# A nanobody against an NTF2 family protein

The target was a nuclear transport factor 2 (NTF2) family protein from Actinomycetes, possibly a single domain of a longer chain. The site combined a helical stretch, rich in leucine, isoleucine and glutamine, with neighbouring strands and loops that offered both hydrophobic and charged side chains.

Target sequence: MSDNVVSRFFELGAKEDLDGAWECFADDGVWILPEGDGPGTTLNKQEIREHIEKMNELSHQITAQGLEGVFEKPVFLTGGEQAVVEWSLRKIGGDVIERGIDLFTLRDGKILVKDVFRKA

Starting nanobody, 117 residues: QVQLVESGGGLVQAGGSLRLSCAASGIRLSAFNMAWYRQDPGKQRALVARIDSDGETKYDDSVKGRFTISRDNAKNTVHLQMNSLKPEDTAVYYCNALRLRGFETYWGQGTQVTVSS

A model of the two together, with the target as the first chain:
Amino acid sequence: MSDNVVSRFFELGAKEDLDGAWECFADDGVWILPEGDGPGTTLNKQEIREHIEKMNELSHQITAQGLEGVFEKPVFLTGGEQAVVEWSLRKIGGDVIERGIDLFTLRDGKILVKDVFRKA
Amino acid sequence: QVQLVESGGGLVQAGGSLRLSCAASGIRLSAFNMAWYRQDPGKQRALVARIDSDGETKYDDSVKGRFTISRDNAKNTVHLQMNSLKPEDTAVYYCNALRLRGFETYWGQGTQVTVSS
Repeated sequence: MSDNVVSRFFELGAKEDLDGAWECFADDGVWILPEGDGPGTTLNKQEIREHIEKMNELSHQITAQGLEGVFEKPVFLTGGEQAVVEWSLRKIGGDVIERGIDLFTLRDGKILVKDVFRKA
Repeated sequence: QVQLVESGGGLVQAGGSLRLSCAASGIRLSAFNMAWYRQDPGKQRALVARIDSDGETKYDDSVKGRFTISRDNAKNTVHLQMNSLKPEDTAVYYCNALRLRGFETYWGQGTQVTVSS
């Protein structure tokens, strides 16, 4: 298990430990969705639990259909309270379909903000 | 309101054929990867065939050469032609629509396919 909460969040999700992934968020933590316009929908801690289940189900559908999501190792910004994770969705053995970044803001070893950006 | 409605299931003897259809309302299928899944009692749904928005297809190994997935974006439908049916093809078949942007996915209610010896 990684020492940083960002890597731990993705590791727990990959193991389908959804409660563990959810507990990586601070009680007042938020997940901001990359909707196509506006500032994006903001999910509170309770809504995040449902969203994690949705993402897990989506990951099974993606894999079954011959696609994969790739999340790169986090890159921490100066001060260590923010991290960036590059991600992509691609055909297995083929081209990238979509890509983006997650910008994490951390507090006391927990995720305070997970802000998701999808490349236009 | 989004709906996917499957039809064309039923009882058929081994070696026979069925054509499943999935009609969509409330969404335009052209933007979606479309798929057929099957579900056996007590198991999770498993992919049978998918056709992406560009027309590229993928099949489970057990159905290659026997099943053909196709889409008709003008009629907002997707189909599964099932030939050379075997008793092990017996299952509930579900239509699935998946668009990755915005994590949008929908399921139909399912249609029973029963293949008798």

Nothing was tested at the bench, so all structures and all effects on binding are a model's predictions. Residues are numbered sequentially along each chain, without an antibody numbering scheme.

At the start, the nanobody's N33, R50 and K58 gathered around target Q65, while D52 and E56 in CDR2 formed salt bridges with target K91. CDR3 laid L98, L100 and F103 against the target's leucines and reached target Q61 through T105. Framework residues L47 and W107 rested on target A64 and Q61, respectively. Each round changed the nanobody and was compared with the reference, the best design up to that point.

## The charged edges and the end of the helix

Round 1 tried E56Q+R101N, and the design ranked lower. In the reference, E56 in CDR2 paired with target K91, and R101 in CDR3 lay against target E98. Both replacements were neutral amides, so the nanobody gave up charges that complemented the target in separate places. The variant could not be positioned with confidence, and the loss could not be divided between the changes.

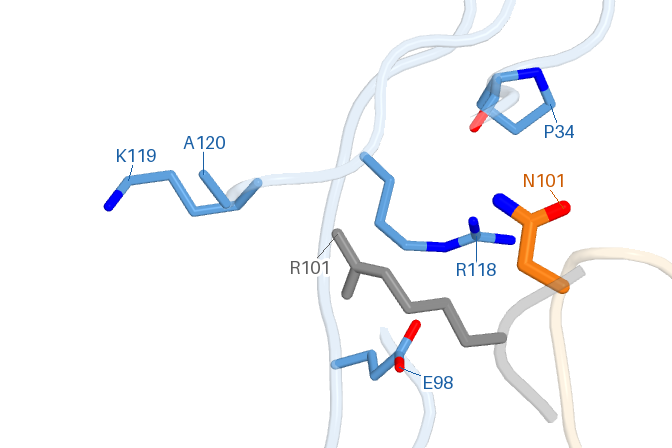
R101N overlaid on the earlier design's pose near target E98, R118 and K119, with the old side chain in gray, the new one in orange and target residues in blue. Dashes in these pictures mark polar contacts in a single prediction; the text counts only contacts that most of the models share.

Round 2 made K58L in CDR2, and predicted affinity was higher. The lysine had hydrogen-bonded to the backbone of target A64 and leaned on target Q65. Leucine gave up the bond but kept the packing, and at the other side of the site the nanobody's R101 gained a hydrogen bond to the backbone of target K119. Nonpolar contact seemed sufficient here, perhaps because leucine covered Q65 without the cost of partly desolvating a charge. K58L became part of the reference.

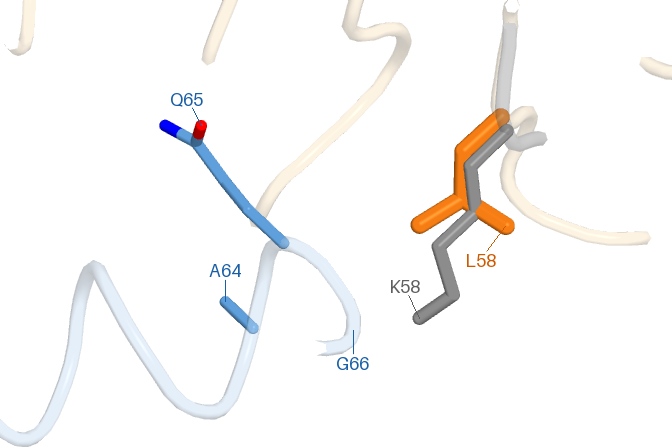
K58L beside target A64, Q65 and G66.

## CDR3 along the helix face

With L98Y in round 3, the design ranked far lower. This CDR3 leucine only grazed target L58, Q61 and Q65 in the reference, and with tyrosine there was no reliable model of the complex. Light contact need not mean spare room: the position may have needed leucine's particular shape to seat the loop against the helix.

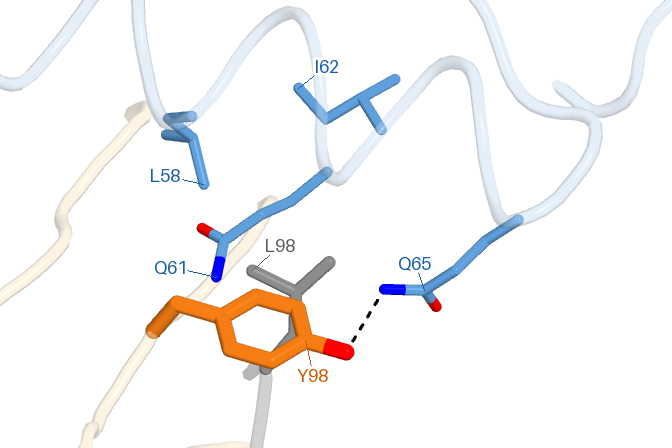
L98Y among target L58, Q61, I62 and Q65.

T105L, near the end of CDR3, lowered predicted affinity in round 4. Threonine had both touched and hydrogen-bonded to target Q61, whereas leucine lay against target E57 and Q61 with no such bond. The nanobody's N96 also lost its hydrogen bond to Q61, while framework Y37 moved into contact with that glutamine and bonded to it. The rearrangement around Q61 may have cost more than the added hydrophobic surface returned.

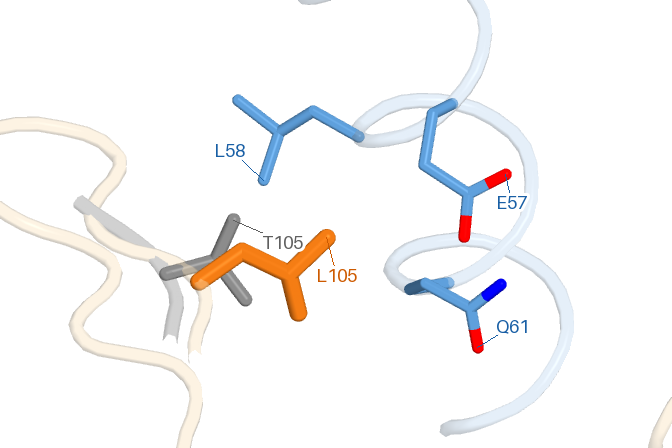
T105L next to target E57, L58 and Q61.

Round 5 introduced N96E, which ranked far lower. At the base of CDR3, N96 had hydrogen-bonded to both target Q61 and Q65. An asparagine amide can donate and accept hydrogen bonds, which suits glutamine partners; glutamate is longer, charged and ordinarily only an acceptor. No dependable pose emerged, but a poor fit between the glutamines was a plausible cause.

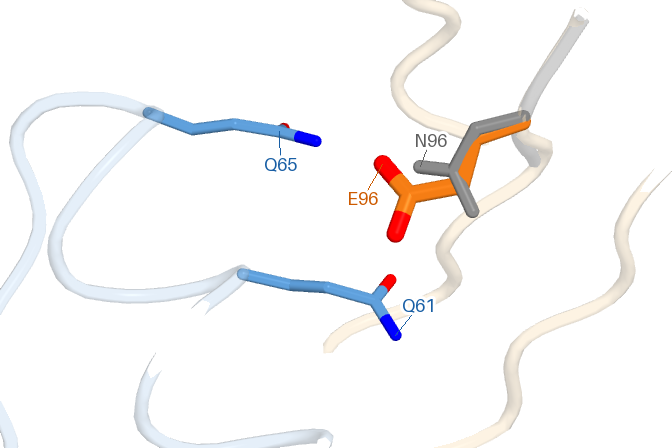
N96E superimposed on the earlier design's pose, with target Q61 and Q65.

Round 6 combined D52E+L98I, and predicted affinity fell sharply. D52 in CDR2 had formed a salt bridge with target K91, and L98 had brushed the target helix. Both changes preserved chemical class, but glutamate added length and isoleucine moved the branch point closer to the backbone. The model could not settle on a binding arrangement, so either change, or both, could have been responsible.

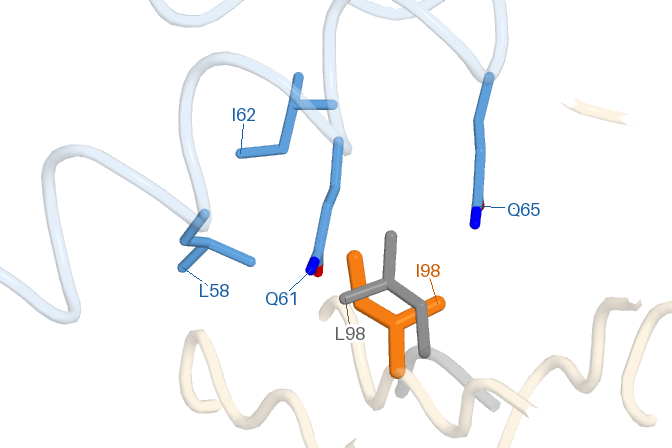
L98I facing target L58, Q61, I62 and Q65.

F103M left the ranking about where it was in round 7. The CDR3 phenylalanine had rested on target L58 and I62, and methionine shifted to target M55 and L58. The backbone of the nanobody's G102 also picked up a hydrogen bond to target E35. This hydrophobic patch apparently accepted a flexible chain as readily as an aromatic ring. With no clear gain, the reference kept phenylalanine.

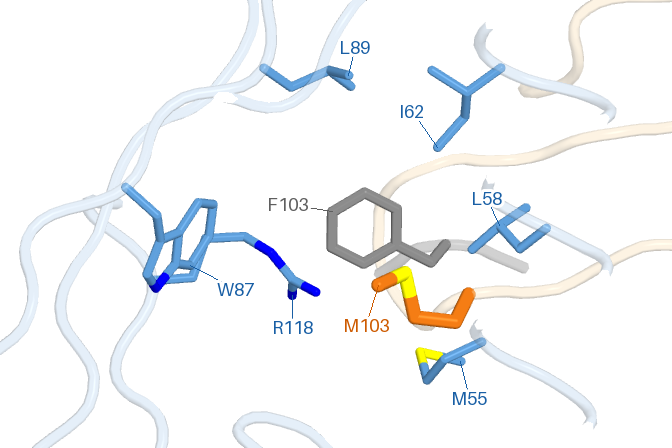
F103M with target M55, L58, I62, W87 and L89.

## The partners of target K91, Q61 and Q65

In round 8, E56S ranked lower. Glutamate's salt bridge with target K91 disappeared, and the short, neutral serine found no lasting partner. Unlike round 1, this isolated position 56, and it suggested that an acidic side chain there was useful against the lysine.

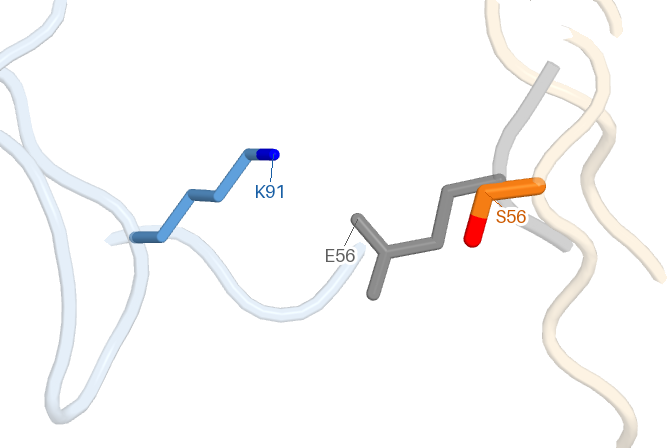
E56S near target K91.

Predicted affinity was much lower for R50H+N96T in round 9. R50 in CDR2 had lain against target Q65 and hydrogen-bonded to its backbone, while N96 had linked target Q61 and Q65. Histidine lacks arginine's reach, and threonine lacks asparagine's amide, so both changes put the grip on Q65 at risk. The variant's placement was too uncertain to show which mattered more.

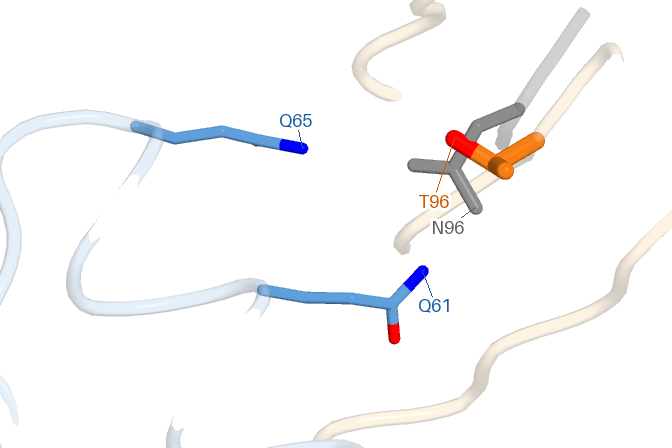
N96T alongside target Q61 and Q65.

Round 10 paired L58T+T105Y and ranked about level with the reference. Threonine at nanobody position 58 lost leucine's hold on target Q65. Tyrosine at 105 gave up the hydrogen bond to target Q61 but spread across target K54, E57, L58 and Q61.

Other nanobody residues adjusted: Y37 met target A64, L100 reached target I62, F103 traded target I62 for M55, and N33 lost its hydrogen bond to target Q65. Gains and losses may have cancelled, although neither change was tested alone. Neither was carried forward.

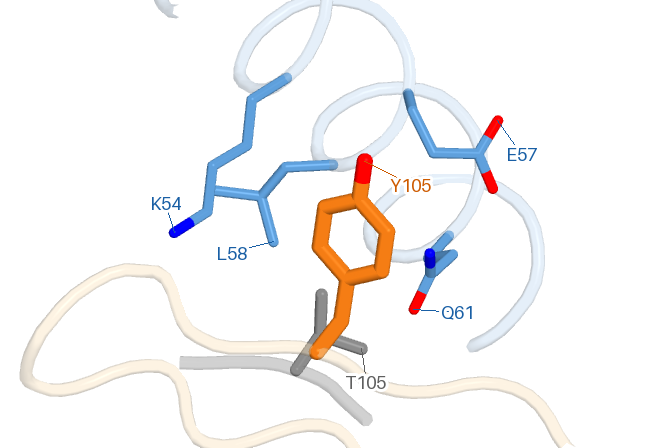
T105Y beside target K54, E57, L58 and Q61.

## CDR3 over the strands and the hydrophobic patch

N96K+R101S, in round 11, ranked far lower. Lysine replaced the amide that had bonded to target Q61 and Q65 with a long, charged chain. Serine removed an arginine that had rested on target E98, hydrogen-bonded to it through a backbone contact, and bonded to the backbone of target K119. That arginine also sat close to target R118, so its removal might have relieved some repulsion, but no net benefit appeared.

The complex could not be modelled confidently. Since changing N96 alone had already been costly, this round did not establish how much R101 contributed.

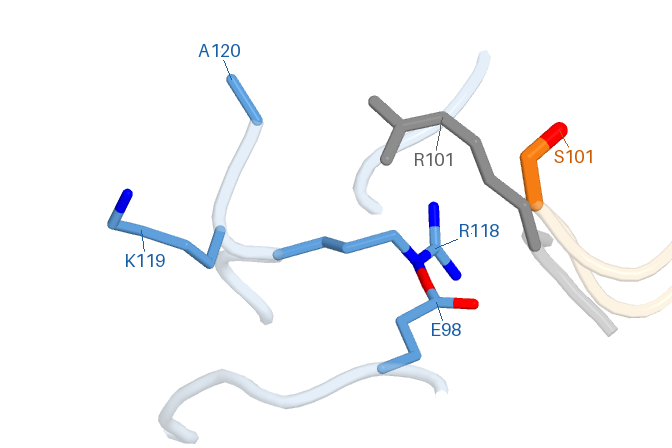
R101S laid onto the earlier design's pose, with target E98, R118, K119 and A120.

Round 12 made F103L+T105A, and the design ranked higher. Leucine at 103 kept phenylalanine's contact with target I62 but lost the one with target L58. Alanine at 105 gave up the hydrogen bond to target Q61 and only skimmed target L58 and Q61. Meanwhile, the nanobody's L98 settled against Q61.

The smaller side chains may have let CDR3 sit more comfortably on the helix, though the credit belonged to the pair. The threonine's hydrogen bond was evidently dispensable in this setting. Both changes joined K58L in the reference.

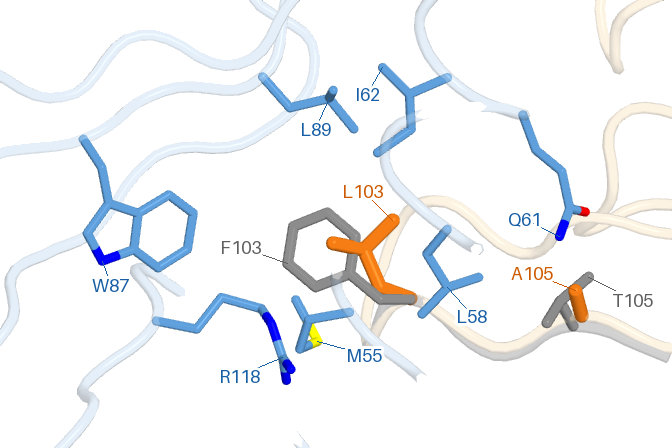
F103L+T105A with target M55, L58, Q61, I62 and L89.

## The acidic stretch of CDR2

D54E made little difference to predicted affinity in round 13. Aspartate had hardly reached target K91, and the longer glutamate formed a salt bridge with it. The nanobody's D52 and E56 already engaged that lysine, so a further acid probably had little to add. The change was not kept.

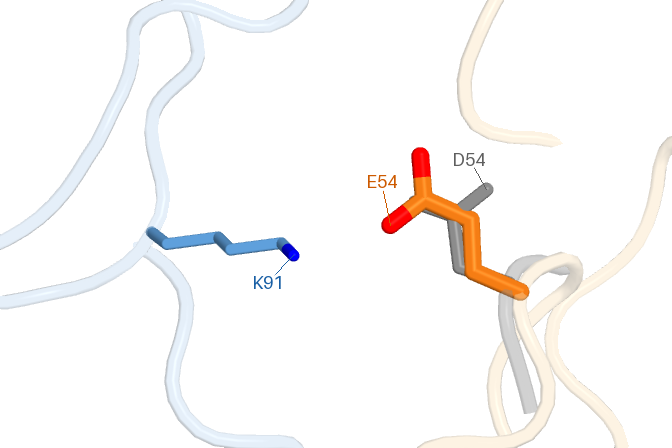
D54E near target K91.

Round 14 shortened a neighbouring acid with E56D, and the ranking was essentially unchanged. The salt bridge to target K91 dwindled to a marginal contact, but the negative charge remained. Set beside the lower rank of E56S, this suggested that charge near the lysine mattered more than a well-formed bridge. Glutamate stayed in the reference.

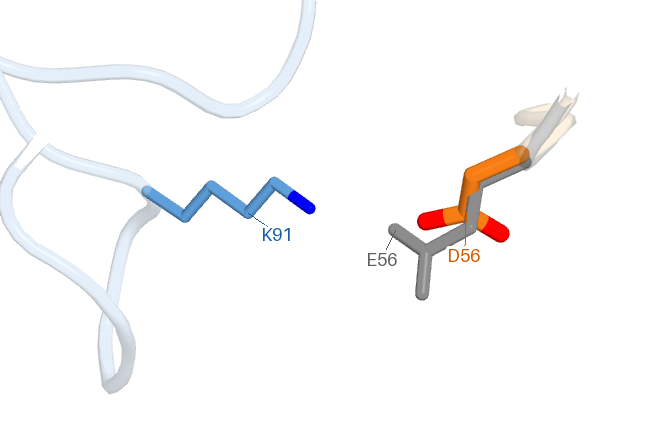
E56D near target K91.

## Around target I62 and Q65

L103I ranked lower in round 15. Where leucine had packed against target I62, isoleucine touched target L58, I62 and L89, and the nanobody's L98 also gained contact with I62. The contacts did not explain the decline. Branching next to the backbone may have strained the loop, which would fit the tolerance of phenylalanine, methionine and leucine here, none of which branches that early.

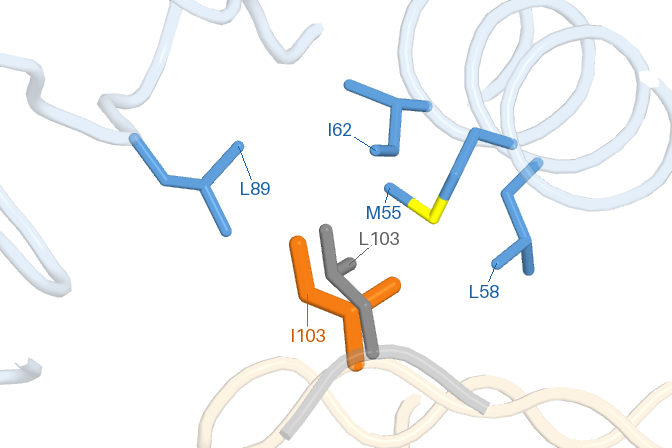
L103I among target M55, L58, I62 and L89.

Round 16 brought R50D+E56G and a large drop in predicted affinity. Aspartate at 50 still touched target Q65 but could not donate arginine's hydrogen bond to its backbone. Glycine at 56 removed the salt bridge with target K91 and made no stable contact. The nanobody also lost N33's hydrogen bond to target Q65 and L98's packing on target Q61. The damage thus extended beyond the changed residues, though their separate shares were unknown.

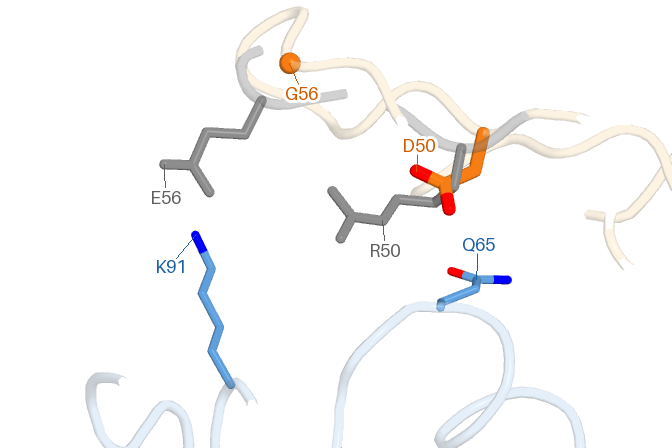
R50D+E56G with target Q65 and K91.

## The whole interface

The best design was the round 12 reference, carrying K58L+F103L+T105A. It ranked far higher than the starting nanobody, and its interface was predicted with confidence.

Final sequence: QVQLVESGGGLVQAGGSLRLSCAASGIRLSAFNMAWYRQDPGKQRALVARIDSDGETLYDDSVKGRFTISRDNAKNTVHLQMNSLKPEDTAVYYCNALRLRGLEAYWGQGTQVTVSS

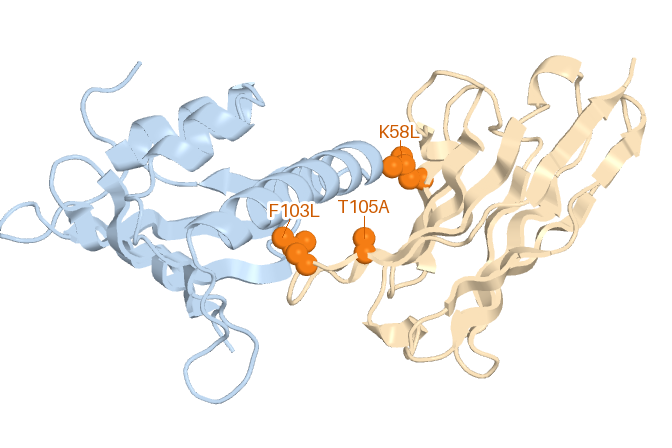
The final complex, with the target in pale blue, the nanobody in pale orange and side chains that differ from the start as orange spheres.

The predictions favored a binder built around target Q61 and Q65. The nanobody's N96 hydrogen-bonded to both, and every design that replaced it ranked far lower. N33, Y37 and the long donor R50 added hydrogen bonds to target Q65, while L47, L58, L98 and W107 packed around the glutamines.

On the hydrophobic surface, the modelled preference was for leucine at nanobody position 98 and for leucine at 103, against target I62, paired with alanine at 105. L100, never varied, covered target L67, L89 and I97. At the edges, the predictions favored keeping D52 and an acid at 56 near target K91, and R101 beside target E98 and K119, although D52 and R101 were changed only in combinations.

The changes to avoid, by these predictions, were glutamate at nanobody position 96, tyrosine at 98, isoleucine at 103, leucine at 105 and loss of the charge at 56. Extra contacts alone did not reliably raise predicted affinity, and both gains came from changes that gave up a hydrogen bond and left a compact nonpolar side chain in its place.